User: The target is a LAGLIDADG homing endonuclease from Bacillota: MVDNNTIMESGICIECGAKGIDGLSCYEMFQFPLVWEHNDPKLYDLHFWLVSCYMIQHPSNYTEDGYNLLIKLFTHAYDNKWGTDYILRKNRELVLKIGKITNPLPNHKRKRIYRKWSMTIEDIYINGEKNAINNISKWRDMIRKDLQI

The starting antibody Fv, numbered sequentially along each chain, is: VH: DVQLQESGPSLVKPSQTLSLTCSVTGDSISRYYLSWIRKFPGNRLEYMGYVLDFFFIVYNPSLKSRISITRDTSKNQYYLDLNSVTTEDTATYYCANWGYAYWGQGTLVTVSA VL: DIVLTQSPATLSVTPGNSVSLSCRASQSIKLLFHWYQQKSHESPRLLIKYGKELESGIPSRFSGSGSGTDFTLSINSVETEDFGMYFCQQLVSIPKTFGGGTKLEIK

Folding the sequences together gives this model.
């Protein structure tokens, strides 16, 4: 059975470099802020940023065109300070124009290339639900800076 | 407030594709993710999969070869397709949103010759 | 897959008495764990989040406890409206499995 989980080696994500806290993979750590959202409407307002930050650091989930599209959406939304409604409208337009966004290969056959990031899902998980709003906002800022484009 | 409602055929023949729609009212579907869950006769619940925004879809590995979850944000709808069904796919199908606090009414789908 | 084992499968109780329902996980799930109620002909209803936090609108006679692998749903002074099925769910790992359920019925 193909596993959609992230690949960890010696407790480190081979793609984003996050340390697996409490024996969790990156994907498992990512589940925590996703579940925290239903407790806090303000946290849910950051959903686009939470998901995009995580996915940008795990490009193996996408085709090259799909990943480039995600990067464009993220950087344009960040640089132009787009509100949530506008971001979602743009996302819909982009999805309609591209046929193959997600990587069709089974998880174990996907090529993974390590990249160092200033902040990862590890920092969101370890600092807990109470700090999630602030830390997701920081994660977004650090990714935008690390992209250098 | 958010309301979810499943729709589709109540009877599907074996080997066909089961196709269901989840319609969302009271808020935009662009609020990011919806899960499909089914309940079998005998009260067993099974998580089937969900779609996250930004092109990420997660399936139950046991269904991965047969399942497709898609969405159309312009219509506020999510879709479930389950291919090659058997009588073992007879269940009540639910869509659920936002941390599983909002569930549709469920729709019973019977797979029978 | 993380297996959730609920016990007992059926629990008969006289209204006014208190009960506890058990859910045991095959591995630690760090409080990403919910409890649901499902009455006949209704959709599941979220009761308890994170193993212990009451969902809005749920009566205070419901409570959750436990951590790691062992979780308990407690109902203090069961009312007739409480009869039905109870399910636990883990949300840490894919698939996000449910327990087999406990049927709460009138004695």
């Amino acid at each position: 059975m193909v596993d959609n989980n992230t690949i960890m080696e010696s407790g480190i994500c081979i793609e984003c470099g996050a340390k697996g806290i409490d024996g969790l993979s990156c994907y498992e750590m990512f589940q925590f802020p996703l579940v925290w959202e239903h407790n806090d409407p303000k946290l849910y307002d950051l959903h686009f940023w939470l998901v995009s930050c995580y996915m940008i650091q795990h490009p193996s989930n996408y085709t090259e065109d799909g990943y480039n599209l995600l990067i464009k959406l993220f950087t344009h939304a960040y640089d132009n300070k787009w509100g949530t409604d506008y971001i979602l409208r743009k996302n819909r337009e982009l999805v309609l124009k591209i046929g193959k966004i997600t990587n069709p290969l089974p998880n174990h056959k996907r090529k993974r290339i390590y990249r160092k990031w200033s902040m990862t899902i590890e920092d969101i998980y370890i600092n807990g639900e109470k700090n999630a709003i602030n830390n997701i906002s920081k994660w977004r800022d650090m990714i935008r800076k690390d992209l250098q484009i | 407030d958010v309301q979810l409602q499943e729709s589709g055929p109540s009877l599907v023949k074996p080997s066909q594709t089961l196709s269901l729609t989840c319609s969302v009212t009271g808020d935009s579907i662009s609020r990011y993710y919806l899960s499909w869950i089914r309940k079998f006769p005998g009260n067993r619940l099974e998580y089937m999969g969900y779609v996250l925004d930004f092109f990420f879809i997660v399936y139950n590995p046991s269904l991965k070869s047969r399942i497709s979850i898609t969405r159309d944000t312009s219509k506020n709808q999510y879709y479930l397709d389950l291919n090659s069904v058997t009588t073992e796919d007879t269940a009540t199908y639910y869509c659920a949103n936002w941390g599983y606090a909002y569930w549709g009414q469920g729709t019973l789908v019977t797979v029978s010759a | 897959d993380i297996v959730l084992t609920q016990s007992p499968a059926t629990l008969s109780v006289t209204p006014g008495n208190s009960v506890s329902l058990s859910c045991r996980a095959s591995q630690s799930i760090k409080l990403l764990f919910h409890w649901y109620q499902q009455k006949s002909h209704e959709s599941p209803r979220l009761l308890i989040k994170y193993g212990k936090e009451l969902e809005s609108g749920i009566p205070s006679r419901f409570s959750g406890s436990g951590s790691g692998t062992d979780f308990t749903l407690s109902i203090n002074s069961v009312e007739t409206e409480d009869f039905g099925m109870y399910f636990c769910q883990q949300l840490v790992s894919i698939p996000k499995t449910f327990g087999g359920g406990t049927k709460l019925e009138i004695k």

Model: All structures and binding changes here are computed predictions, not lab measurements.

User: Would the antibody bind better or worse with arginine in place of VH's partner-chain residue VL Lys30?

Model: Neither, predicted binding is similar. Lysine rests against target Asp22, while arginine forms a salt bridge with it and also reaches target Phe32. That brings no clear benefit, so the starting design remains the running best.

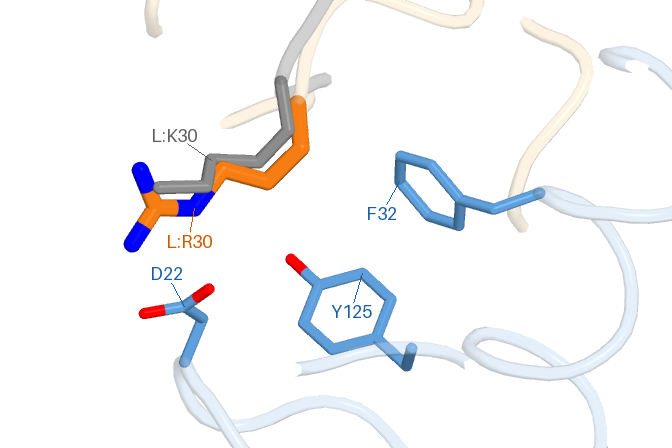
Arginine (orange) in place of VL Lys30 (gray), with target Asp22, Phe32 and Tyr125 (blue). Only one of the repeated predictions is pictured each time, with dashes for its possible hydrogen bonds; the text follows the consensus of the predictions, so the two can differ.

User: Would proline in place of VH Ile57, with glycine in place of VH Trp98, change binding?

Model: Yes, it is predicted to be stronger, and this variant becomes the running best. Isoleucine has no steady target contact, whereas proline makes a backbone hydrogen bond with target Asn4. Glycine gives up tryptophan's packing against target Glu37, His38 and Tyr44, but neighboring VH Gly99 gains a backbone hydrogen bond to that histidine, and VH Arg31 gains a salt bridge with target Asp85. Proline may steady its loop, or losing the bulky ring may let the antibody settle differently. Neither mutation can be credited alone.

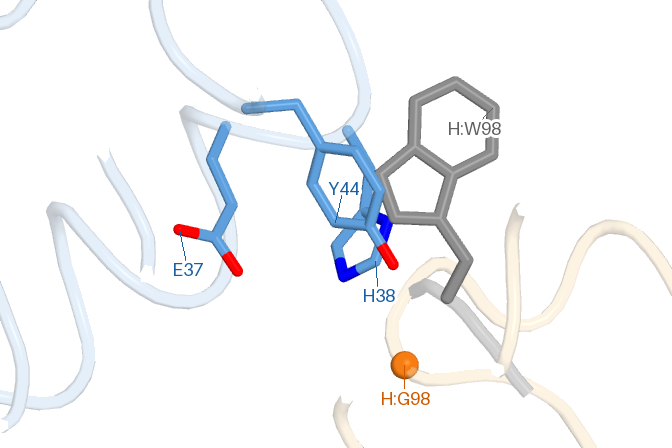
Glycine in place of VH Trp98, with target Glu37, His38 and Tyr44.

User: Does binding get worse or better with glutamate in place of VH Ala101?

Model: Most likely neither, by the prediction. Alanine makes no lasting contact and glutamate only grazes target His38, so the mutation is not kept.

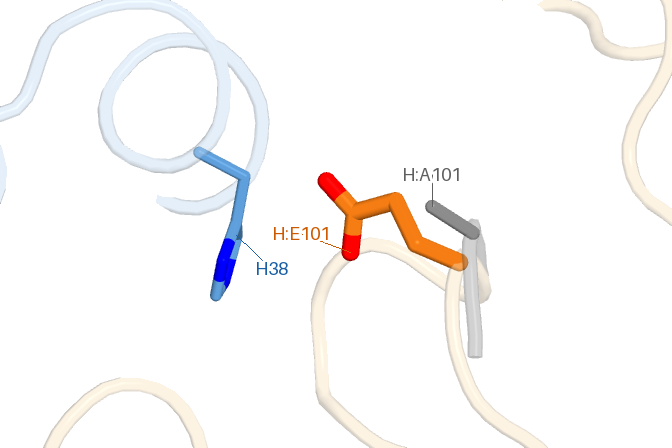
Glutamate in place of VH Ala101, with target His38.

User: Would binding be better or worse with proline in place of VH Arg31 and glutamate in place of VH Tyr32?

Model: Far worse, as modelled, so both are dropped. Proline loses arginine's salt bridge with target Asp85 and its packing against target Leu88. Glutamate still touches target Tyr44 and His47, but puts a charge where an aromatic ring sat. Either change could be costly.

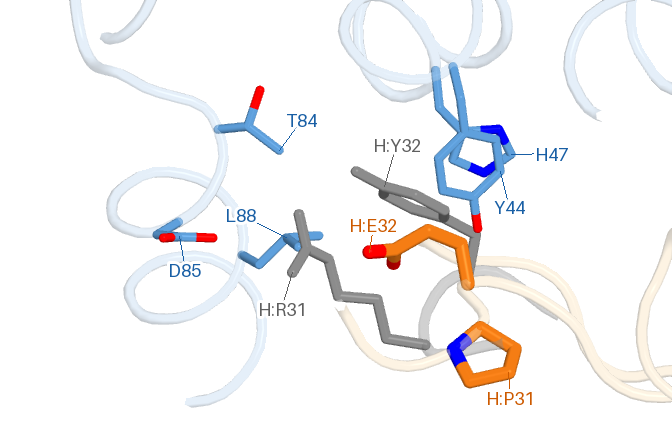
Proline and glutamate in place of VH Arg31 and Tyr32, with target Tyr44, His47, Asp85 and Leu88.

User: Would arginine in place of VH Tyr59 and threonine in place of VL Ile94 make any difference to binding?

Model: No, essentially none is predicted, and neither is kept. VH position 59 has no steady target contact with either side chain. The smaller threonine only brushes target Tyr27, where isoleucine packs, a loss that seems tolerable.

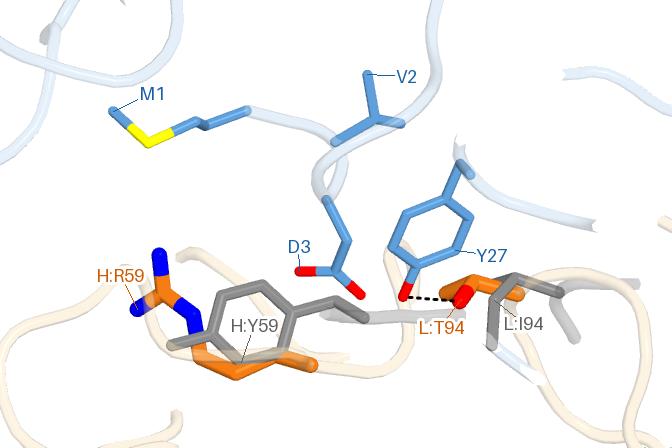
Arginine in place of VH Tyr59 and threonine in place of VL Ile94, with target Met1, Val2, Asp3 and Tyr27.

User: Does binding get worse or better with leucine in place of VH Phe54 and isoleucine in place of VL Val92?

Model: Worse, the prediction suggests, so the running best stands. Phenylalanine sits in a largely hydrophobic target pocket formed by Phe48, Val51, Ser52, Tyr62, Leu70 and Asn91. Leucine reaches only target Phe48, Leu73 and Asn91. Isoleucine keeps valine's contacts with target Glu28 and Phe32, while VH Tyr50 loses its hydrogen bond to target Tyr27. A poorer fit in the pocket is plausible, but the two mutations are not separated.

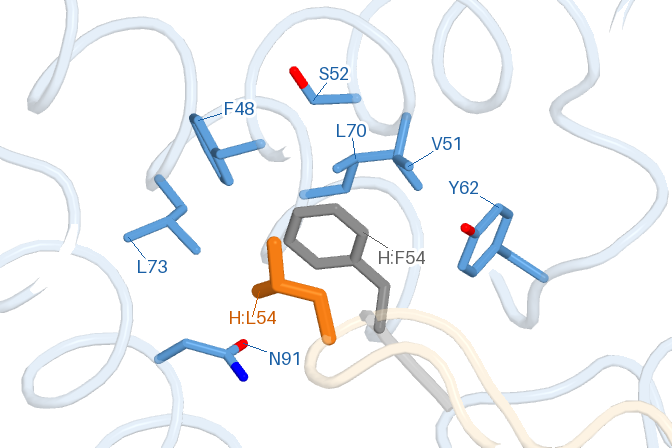
Leucine in place of VH Phe54, with target Phe48, Val51, Tyr62, Leu70, Leu73 and Asn91.

User: Would the antibody bind better or worse with arginine in place of VH Asp53 and leucine in place of VH Val58?

Model: Worse, as computed, and both are discarded. Arginine lies against target Tyr44, His47 and Leu88, where aspartate makes only glancing contacts. Leucine, like valine, hardly reaches target Tyr27. The antibody shifts, costing VH Arg31 its salt bridge and VH Tyr32 its packing against target Tyr44 and His47. The long arginine may be crowding them out.

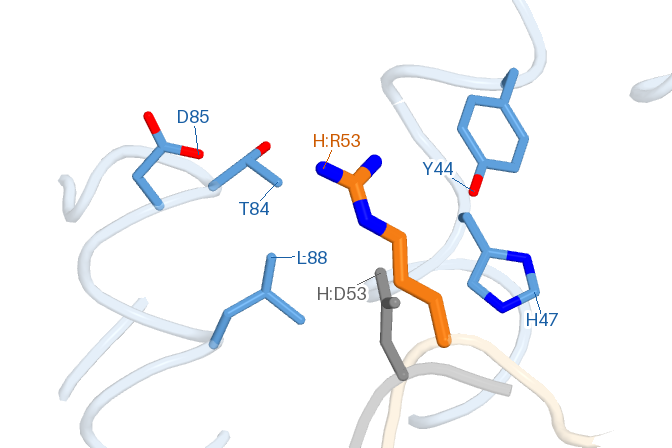
Arginine in place of VH Asp53, with the old binder overlaid on the new pose beside target Tyr44, His47, Asp85 and Leu88.

User: Would alanine in place of VH Arg31 bind any differently from the running best?

Model: Yes, more weakly in the prediction, so arginine stays. Alanine merely skims target Tyr44, losing the salt bridge with target Asp85 and the contact with target Leu88. This single mutation suggests that arginine's charge, reach or both matter here.

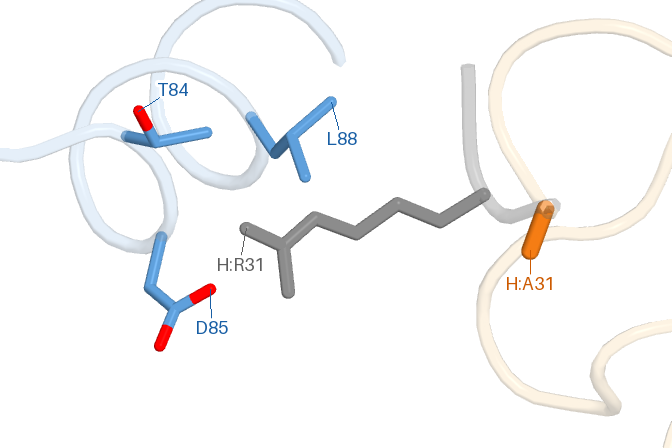
Alanine in place of VH Arg31, with target Thr84, Asp85 and Leu88.

User: Does binding get worse or better with asparagine in place of VH Tyr50 and aspartate in place of VL Leu32?

Model: Far worse is the prediction, and neither is kept. The variant cannot be placed reliably on the target, so its contacts are unknown. In the running best, tyrosine hydrogen-bonds to target Tyr27, and leucine nestles against target Gln31, Phe32 and Val35. A charge on that mostly greasy patch is probably unfavorable, though losing the tyrosine may also count.

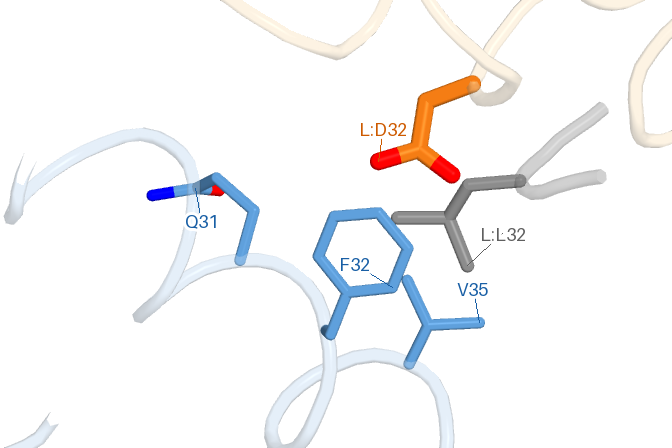
Aspartate in place of VL Leu32, with target Gln31, Phe32 and Val35.

User: Would binding be better or worse with glutamine in place of VH Gly98?

Model: Neither, it is expected to be similar, so glycine stays. Glycine just grazes target His38, while glutamine hydrogen-bonds to target Glu37 and meets target Tyr44. Lost hydrogen bonds from VH Gly99 and VL Tyr50 may offset those gains.

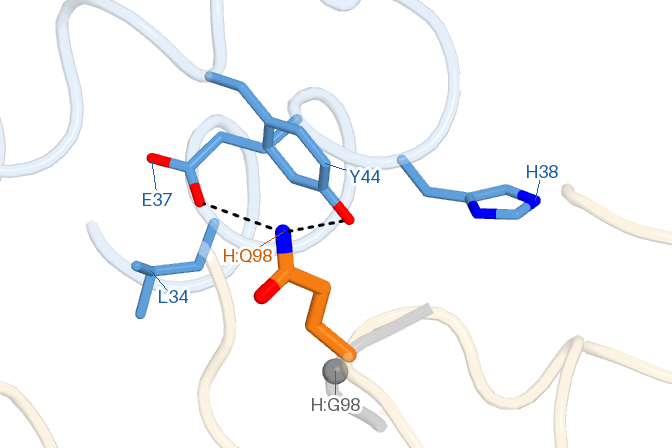
Glutamine in place of VH Gly98, with target Leu34, Glu37, His38 and Tyr44.

User: Would valine in place of VH Phe54 change binding?

Model: No, predicted binding is essentially unchanged, and phenylalanine stays. Valine retains contact with target Phe48, Val51 and Leu70 and makes a backbone hydrogen bond with target Tyr62. The pocket apparently does not require a ring, so smaller size alone cannot explain the earlier leucine variant.

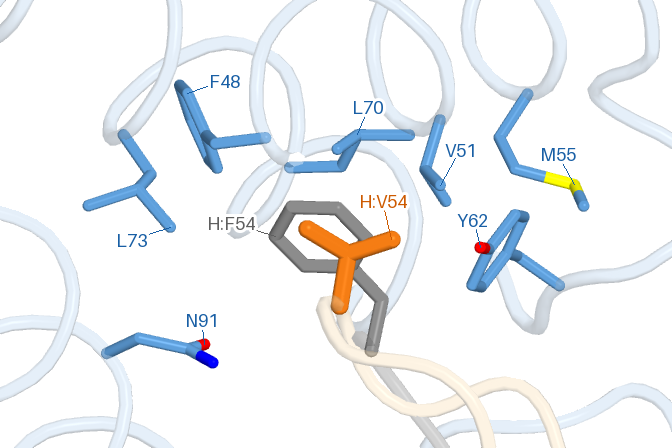
Valine in place of VH Phe54, with target Phe48, Val51, Tyr62 and Leu70.

User: Does binding get worse or better with aspartate in place of VH Val58?

Model: Better, by the prediction, making this the running best. Valine scarcely meets target Asn4 and Tyr27, whereas aspartate hydrogen-bonds to both and packs against the tyrosine. A short carboxylate suits these hydrogen-bond donors, which seems to outweigh bonds lost from VH Tyr50, VH Gly99 and VL Tyr50.

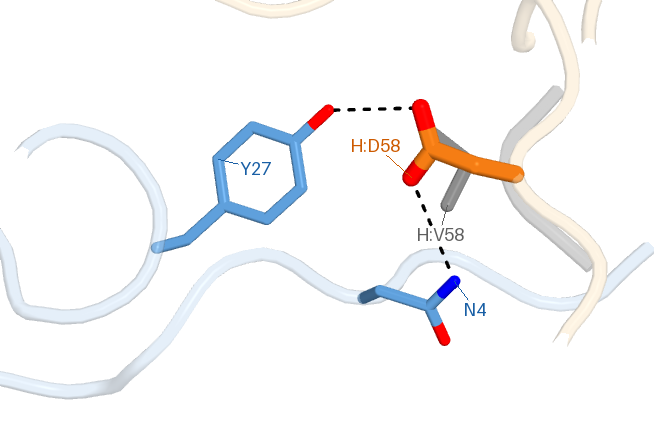
Aspartate in place of VH Val58, with target Asn4 and Tyr27.

User: Would binding be better or worse with glutamate in place of VH Ala101 and leucine in place of VL Val92?

Model: Neither, modelled binding is similar, so they are not carried forward. Glutamate, like alanine, finds no steady partner. Leucine adds target Leu24 to valine's contacts with target Glu28 and Phe32, without evident benefit.

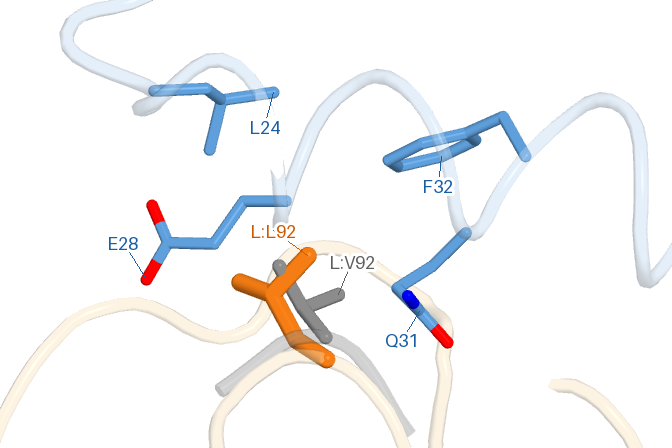
Leucine in place of VL Val92, with target Leu24, Glu28, Gln31 and Phe32.

User: Would arginine in place of VH Tyr33 and leucine in place of VH Gly99 alter binding?

Model: Yes, it is predicted to weaken, so both are dropped. Tyrosine lies against target Leu34 and His47, while arginine makes only faint contacts. Leucine meets target Val35, whereas glycine brushes target His38. Lost ring packing or lost loop flexibility could be responsible.

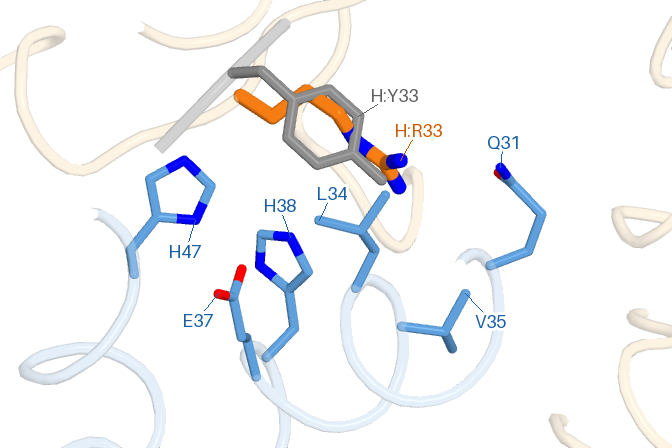
Arginine in place of VH Tyr33, with target Gln31, Leu34, Val35 and His47.

User: Does binding get worse or better with glycine in place of VH Tyr33 and valine in place of VL Leu32?

Model: Far worse, as predicted, and the running best stands. Glycine loses tyrosine's contacts with target Leu34 and His47. Valine keeps target Phe32 but no longer reaches target Gln31 or Val35. Both strip packing from the same stretch of target helix, which probably explains the drop, though their shares are unknown.

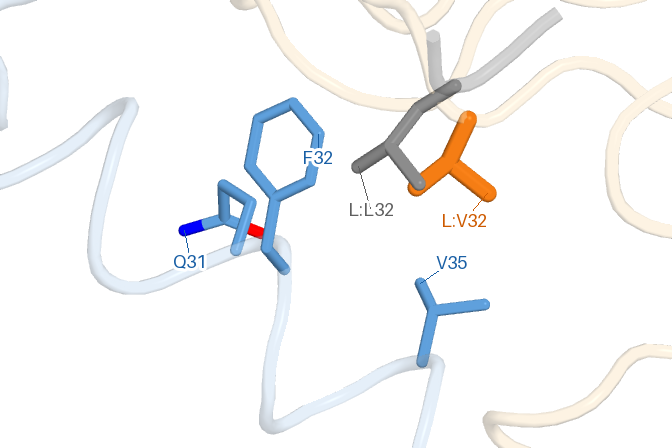
Valine in place of VL Leu32, with target Gln31, Phe32 and Val35.

User: Which design is best overall?

Model: The one carrying VH Pro57, Asp58 and Gly98, predicted to bind far better than the start: VH: DVQLQESGPSLVKPSQTLSLTCSVTGDSISRYYLSWIRKFPGNRLEYMGYVLDFFFPDYNPSLKSRISITRDTSKNQYYLDLNSVTTEDTATYYCANGGYAYWGQGTLVTVSA VL: DIVLTQSPATLSVTPGNSVSLSCRASQSIKLLFHWYQQKSHESPRLLIKYGKELESGIPSRFSGSGSGTDFTLSINSVETEDFGMYFCQQLVSIPKTFGGGTKLEIK

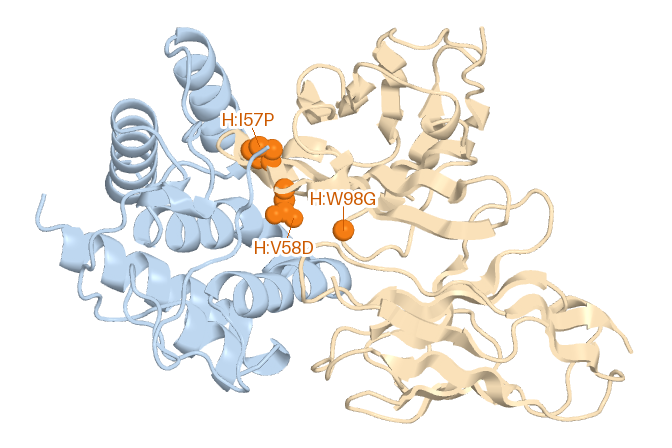
The final complex, with the target pale blue, the binder pale orange and side chains that differ from the start as orange spheres.

User: What does this target want from a binder?

Model: The predictions favor hydrophobic packing on its helices, with polar anchors around it. VH Tyr33 and VL Leu32 cover the target from Gln31 to Val35 and appear to need their bulk, though both are mutated only in pairs. VH position 54 occupies the pocket around target Phe48 and Leu70, with phenylalanine or valine serving similarly.

The clearest preferences are aspartate at VH 58, bonding to target Asn4 and Tyr27, and arginine at VH 31, pairing with target Asp85 or, in the final complex, Asp45. VH Pro57 and Gly98 are favored together, with glutamine also tolerated at 98.

The predictions argue against cutting back VH Arg31 and, less certainly, against shrinking or charging VH Tyr33 or VL Leu32, or placing arginine at VH 53. Extra contacts from VL 30 or 92 bring no clear predicted gain.